A binder for this site on a DUF6948 domain-containing protein from Caulobacteraceae has to satisfy two kinds of chemistry at once. The target's W47, L53, L80 and I81 offer hydrophobic surface, but beside them lie an acidic D20 and stretches of polar backbone, which are costly to bury without hydrogen-bond partners.

Target sequence: MGENATITGEAHGLVLVVADRGFVWVGETVTTPDWVEIKNARCVRRWGTTKGLNQLAIEGPQSSTQLDAPADLKVSRKALIAIIPCEAEKWAA

Starting design, a 65-residue minibinder: GPFLALDADYERRLRGFVAMMRDQHPDDSDEELLENIFADLVVSFPDRGMRARLRAMIRRILREQ

Predicted starting complex, target first:
Amino acid sequence: MGENATITGEAHGLVLVVADRGFVWVGETVTTPDWVEIKNARCVRRWGTTKGLNQLAIEGPQSSTQLDAPADLKVSRKALIAIIPCEAEKWAA
Amino acid sequence: GPFLALDADYERRLRGFVAMMRDQHPDDSDEELLENIFADLVVSFPDRGMRARLRAMIRRILREQ
């Protein structure tokens, strides 16, 4: 199968997932009623931006941006603050 | 159903995000923080009424901190 056959949610593409307690992940994201499922999620440990997360999403990683190694994960919808679409071209490096 | 709801649980989470933004940007005015926080979050709220409520909520939180 070309994608996860068990995914039953809404696909968002590559996004920043902004969650409670200061967590931000970047990854290919699907939301279901209970979960935010992030494929190849990388925690954004340091934003590296001058303005905010929308800057990061649109411009891609900055010189001081720090990303953890990728892993698949799920985040509770109850923890979600925002989903910010990324400019995929800027994140493809 | 709504993607995100501007309810009391969301406001609690938003208070944490606002506090973090202030800590990361200690030299920004409340107005600058408001606009940057709103710019980060607005895309997640599809309609004009919710966006107005979001902006008002952020402004209130900033004034209380």
């Amino acid at each position: 199968m070309g994608e996860n056959a068990t995914i039953t949610g809404e696909a968002h593409g590559l996004v920043l997932v902004v969650a409670d307690r200061g967590f931000v992940w970047v990854g290919e994201t699907v939301t279901t009623p209970d979960w935010v499922e992030i494929k190849n999620a990388r925690c954004v440990r340091r934003w590296g931006t001058t303005k905010g997360l929308n800057q990061l999403a649109i411009e891609g990683p900055q010189s001081s941006t720090q990303l953890d190694a990728p892993a698949d994960l799920k985040v509770s919808r109850k923890a979600l603050i925002a989903i910010i679409p990324c400019e995929a071209e800027k994140w493809a490096a | 159903g709504p993607f995100l709801a501007l309810d009391a649980d969301y406001e609690r989470r938003l208070r944490g995000f606002v506090a973090m933004m202030r800590d990361q940007h200690p030299d920004d005015s409340d107005e600058e923080l408001l606009e940057n926080i709103f710019a980060d979050l607005v895309v997640s709220f599809p309609d004009r009424g919710m966006r107005a409520r979001l902006r008002a909520m952020i402004r209130r939180i900033l004034r209380e901190q």

All structures and outcomes described here are model predictions, and none was tested in the laboratory.

The first mutation, M20R in the binder's first helix, made the modelled interaction stronger. Methionine had rested against the target's G22 and W47. Arginine still lay against W47 and added a hydrogen bond to the G22 backbone, while the binder's M21 reached target G52 and its H25 bonded to target T49. A long side chain with a polar tip probably suits this border between an aromatic ring and backbone. This mutant became the working design.

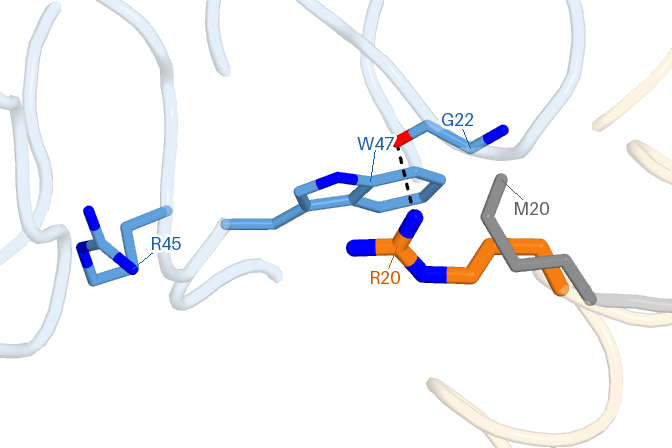
M20R beside target G22, R45 and W47, with the old side chain in gray, the new one in orange and target residues in blue. Only one of the repeated predictions is pictured each time, with dashes for its possible hydrogen bonds; the description keeps to bonds found in a majority of the models.

M21F, one position along, scored level with the working design. Phenylalanine kept methionine's contacts with the target's W47 and G52 and added K51, while the binder's F3 lost its contacts with target T31 and R77. The ring brought no net advantage, and methionine stayed.

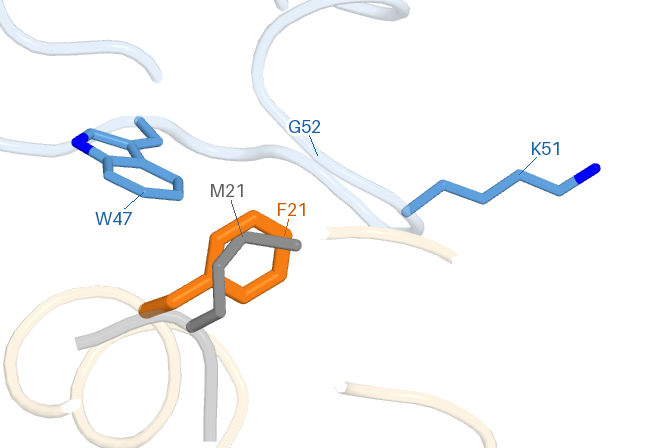
M21F with target W47, K51 and G52.

With P2V, in the binder's N-terminal loop, the modelled interaction was essentially unchanged. Proline had no lasting contact, whereas valine settled against the target's I83. Its neighbor F3 stopped packing against target T31 and R77, so one contact may simply have replaced others.

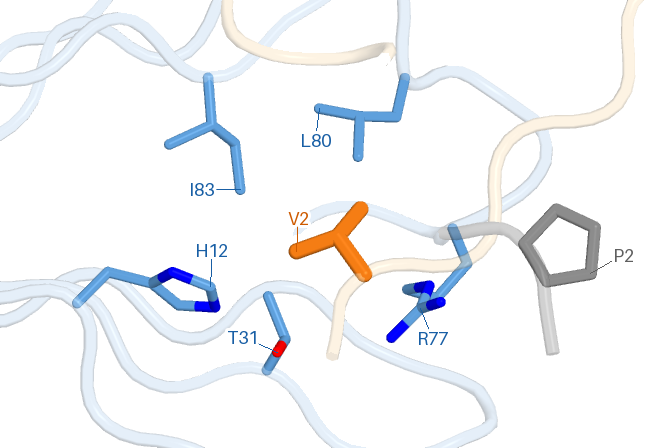
P2V near target H12, T31, R77, L80 and I83, with the old binder overlaid on the new pose.

G1S also scored about the same. Neither glycine nor serine engaged the target consistently at the tip of the chain. The binder's F3 lost its contact with target T31 and its backbone hydrogen bond to R77, apparently at little cost.

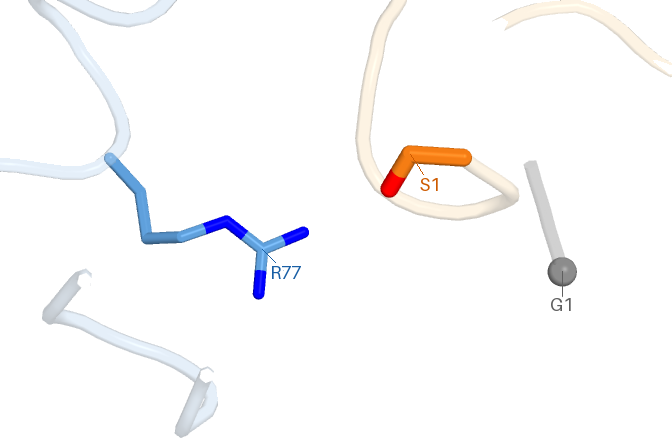
G1S and target R77, with the old binder overlaid on the new pose.

L4I made no appreciable difference to the modelled interaction. Both isomers leaned on the target's L80, suggesting that this loop position accepts either hydrophobic shape. None of these N-terminal mutations was kept.

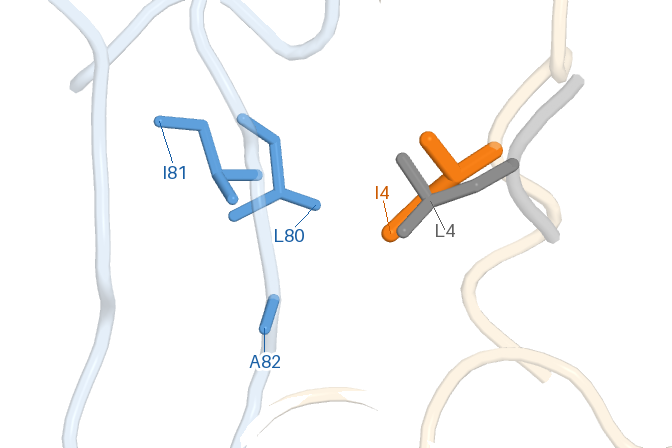
L4I beside target L80, I81 and A82.

In the binder's second helix, L41M scored on a par with the working design. Leucine had only grazed the target's I81 and A82, and the more flexible methionine packed against both. The closer contact yielded no predicted gain, so leucine remained.

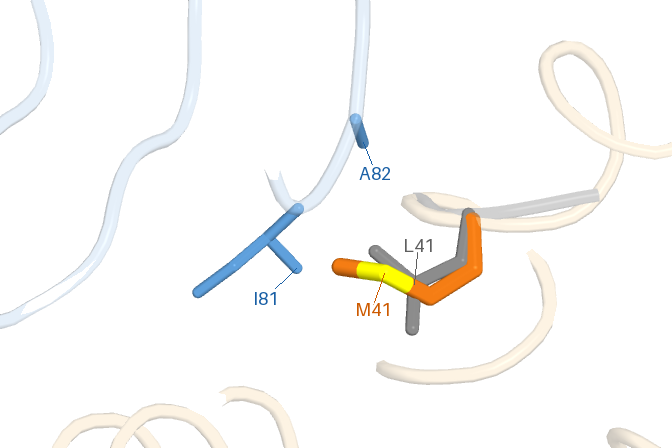
L41M with target I81 and A82.

Y10E, in the first helix, made the modelled interaction much weaker. Tyrosine had done two jobs at the target's I81, lying against the residue and hydrogen-bonding to its backbone. Glutamate did neither. A shorter, negatively charged side chain is probably ill suited to covering isoleucine, and it cannot donate a hydrogen bond as the tyrosine hydroxyl can.

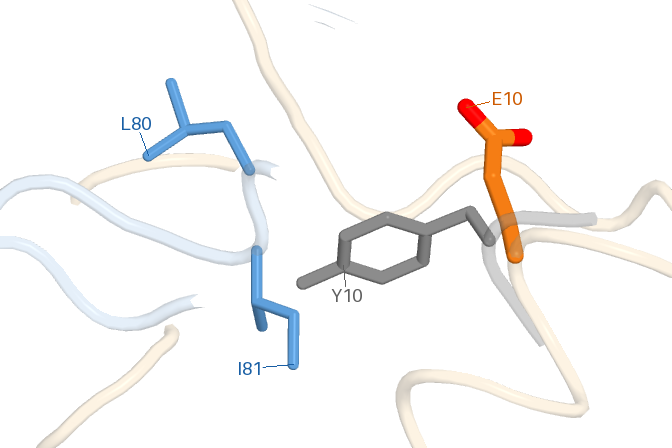
Y10E near target L80 and I81.

The H25W mutant scored below the working design. From the loop between the binder's helices, histidine had contacted the target's T49, T50 and K51, with hydrogen bonds to T49 and the T50 backbone. Tryptophan lay against W47 and G52 instead, and the binder's N36 also lost its hold on target K51. The larger ring seems to have displaced a polar network that its own packing could not replace.

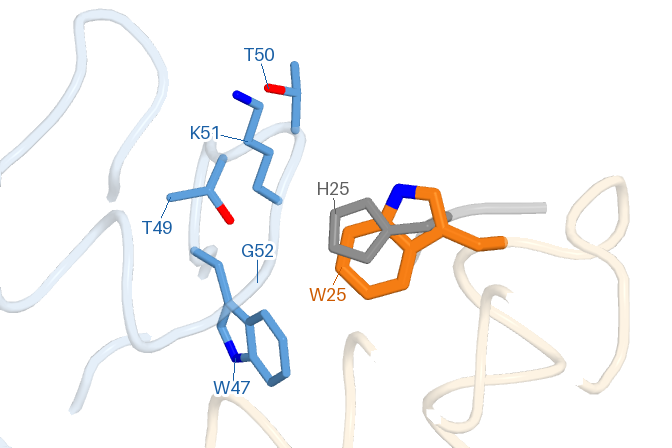
H25W with target W47, T49, T50, K51 and G52.

N36Q, in the second helix, weakened the modelled interaction. Asparagine had hydrogen-bonded to the backbone of the target's K51. Glutamine still touched that residue but lost the bond, and the binder's H25 let go of target T49. Since both side chains end in an amide, the extra methylene probably put that group out of position.

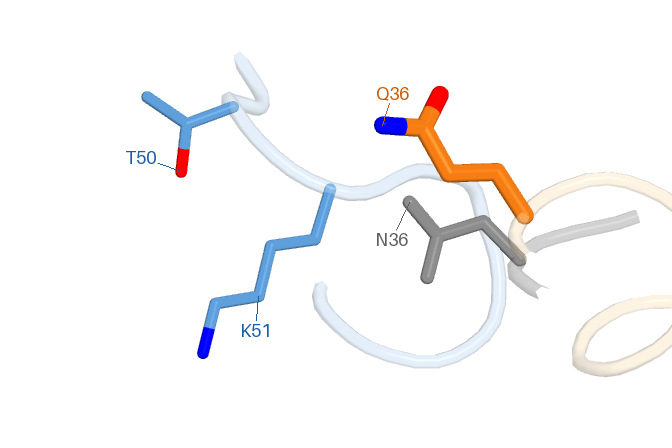
N36Q beside target T50 and K51.

Back in the first helix, R13L scored below the working design. Arginine had stretched across the target's D20, K78, A79 and I81 and hydrogen-bonded to the backbone of K78 and L80. Leucine preserved the packing except at K78, but its hydrocarbon side chain could form neither bond and offered no positive charge near the target's D20.

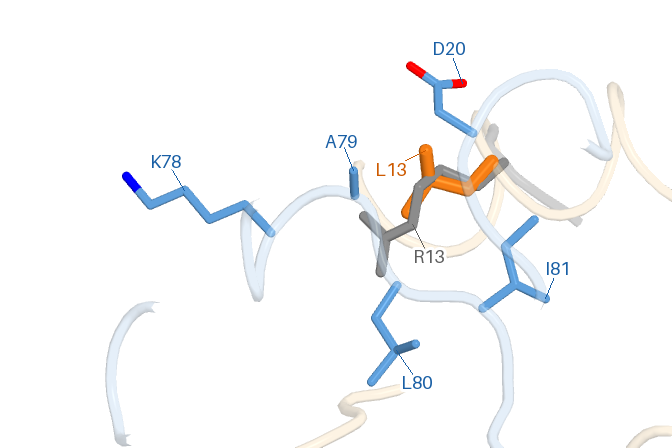
R13L among target D20, K78, A79, L80 and I81.

The modelled interaction got weaker with N36D. Aspartate is nearly the same shape as asparagine, yet it too touched the target's K51 without bonding to its backbone, and the binder's H25 again lost target T49. Aspartate lacks the amide hydrogens, so together with N36Q this suggested a need for a donor at just the right distance.

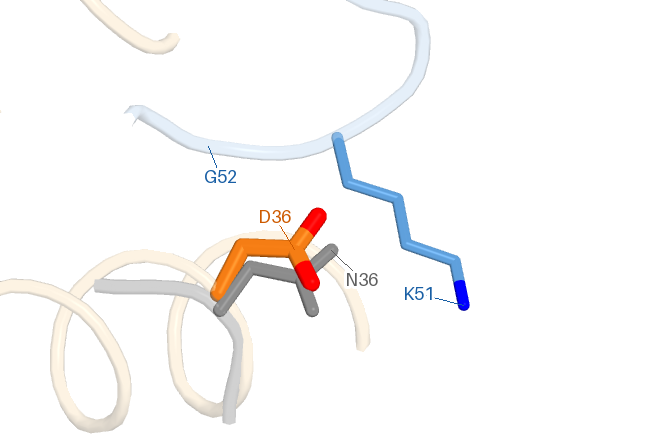
N36D next to target K51 and G52.

R13I scored far below the working design. Like leucine, isoleucine contacted the target's D20, A79 and I81 and gave up arginine's hydrogen bonds. Farther along the helix, the binder's R20 and Q24 came away from target W47, and its M21 from G52. That wider loosening may explain why isoleucine fared worse than leucine.

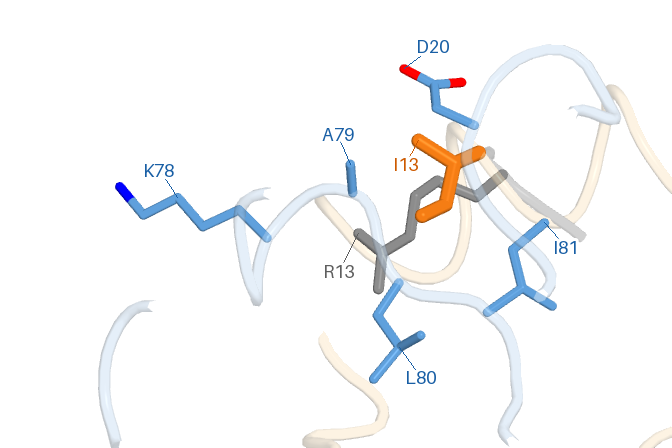
R13I among target D20, K78, A79, L80 and I81.

With V43A, in the second helix, the modelled interaction got stronger. Valine had packed against the target's P85, whereas alanine only brushed I83 and P85, so the contacts do not account for the gain. Alanine favors helices more than the β-branched valine does, and its small size may let the helix sit more comfortably, but both ideas are conjecture. V43A joined M20R in the working design.

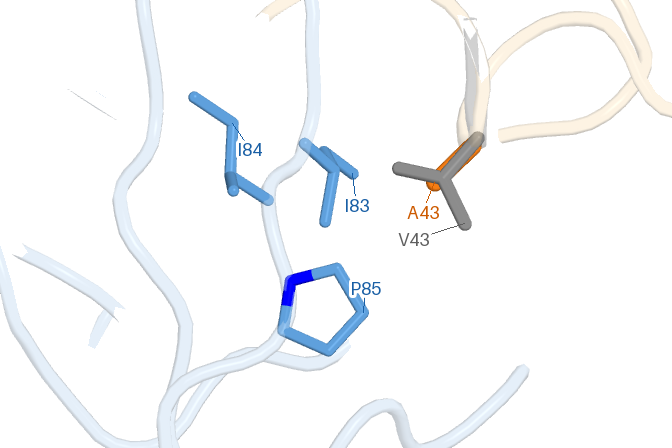
V43A beside target I83, I84 and P85.

On this new background, R13A made the modelled interaction much weaker. Alanine retained contact with the target's D20 and I81 but reached neither K78 nor A79, and both backbone hydrogen bonds disappeared. The binder's R20 gained bonds to the backbone of target V44 and R45, which evidently did not compensate.

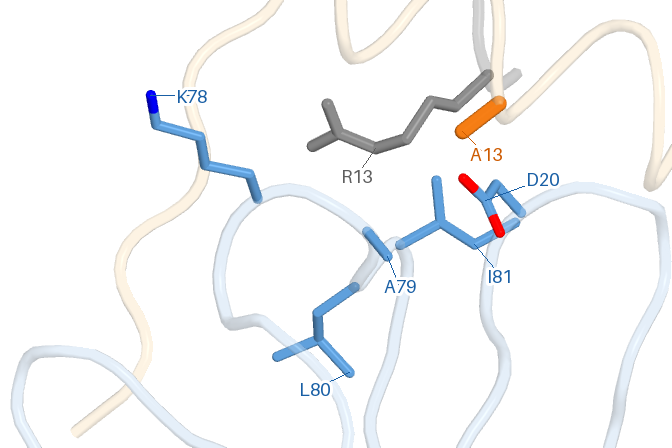
R13A among target D20, K78, A79, L80 and I81.

P2L scored much like the working design. Proline had made only glancing contact with the target's E10, while leucine bonded to it through its own backbone and packed against I83. As with valine, added contact from this probably mobile end of the binder counted for little, and proline was retained.

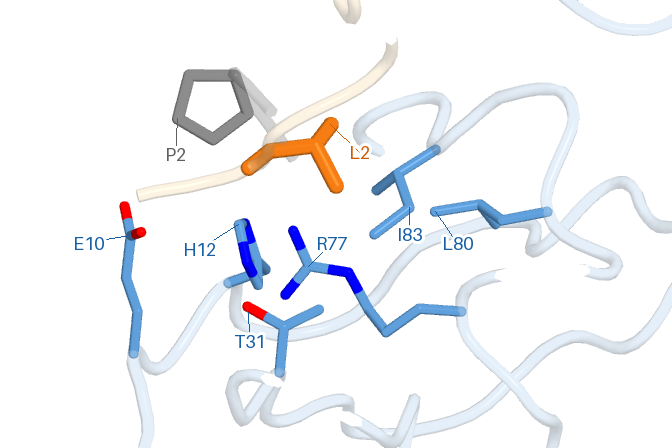
P2L near target E10, H12, T31, R77, L80 and I83.

The R13W mutant scored far below the working design. Tryptophan covered the same target residues as arginine and even hydrogen-bonded to the K78 backbone, but it missed the bond to L80. Every replacement tried here lacked both that bond and the positive charge, so these features, rather than bulk alone, probably explain the preference for arginine.

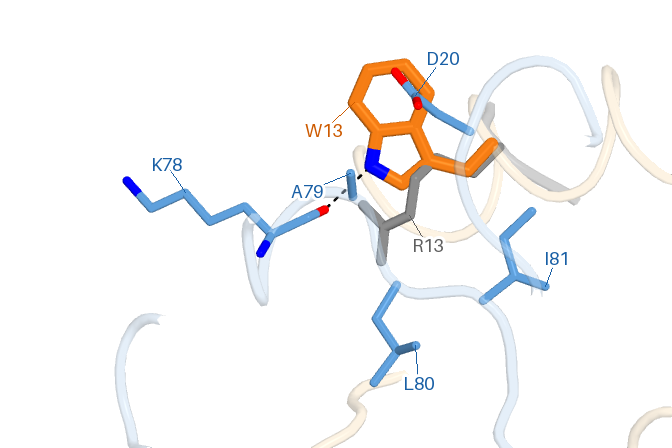
R13W among target D20, K78, A79, L80 and I81.

S44F, in the second helix, led to a weaker modelled interaction. Serine had sat against the target's A82 and hydrogen-bonded to the I83 backbone. Phenylalanine spread over target L80 through I83 but lost that bond. Covering the edge of a strand without satisfying its polar groups probably cost more than the extra hydrophobic contact returned.

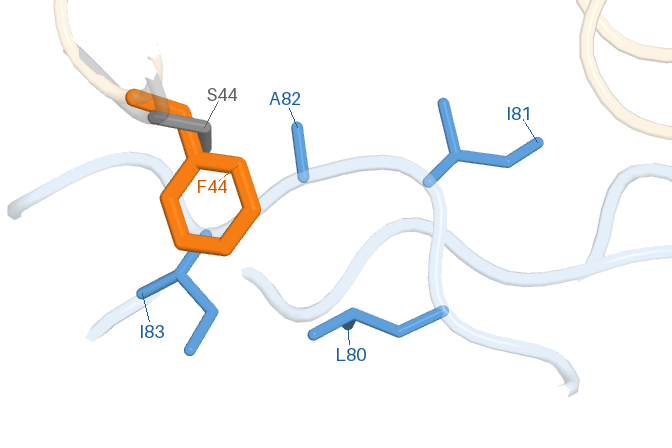
S44F with target L80, I81, A82 and I83.

A39L, in the same helix, left the modelled interaction about as strong as before. Alanine and leucine alike only skimmed the target's N54, so the longer side chain found nothing new to engage and was not adopted.

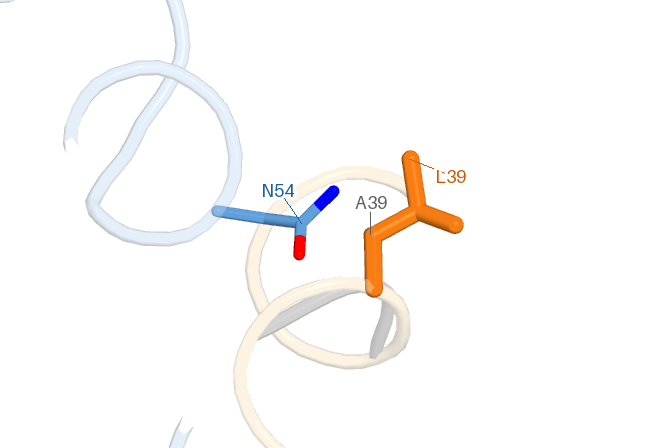
A39L near target N54.

The best design overall carried M20R and V43A. It scored above the starting design, and its interface was predicted with confidence.

Final design: GPFLALDADYERRLRGFVARMRDQHPDDSDEELLENIFADLVASFPDRGMRARLRAMIRRILREQ

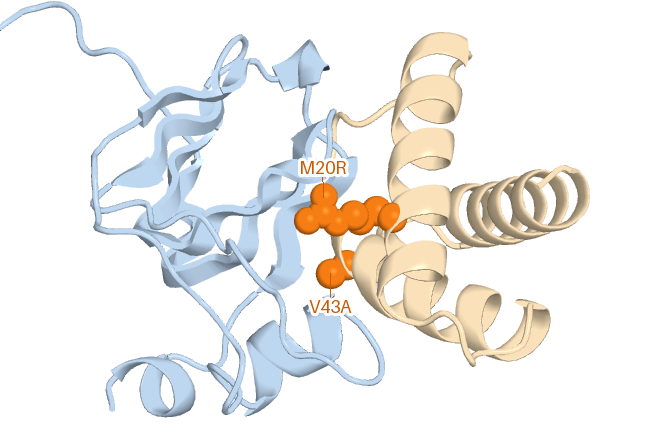
The final complex, with the target in pale blue, the binder in pale orange and the side chains that differ from the start as orange spheres.

For this target, the predictions favor side chains that combine packing with hydrogen bonds to the backbone. On the binder, that means tyrosine at 10 for target I81, arginine at 13 for K78 and L80, a compact polar histidine at 25 for the T49 to K51 loop, asparagine at 36 for K51 and a small hydroxyl at 44 for I83. They also favor alanine over valine at 43 and arginine over methionine at 20, beside target W47, although that arginine's bond to G22 did not persist in the final model.

The binder's F17 on target V18, W47 and L53, its D40 bonding to the backbone of L53 and N54, and its R12 paired with target D20 also formed part of the interface, but were never varied. Larger side chains at binder positions 2, 21 and 39 offered no predicted benefit. The changes to avoid are those that give up a well-placed hydrogen bond, whether for a hydrophobic group, a negative charge or a longer reach.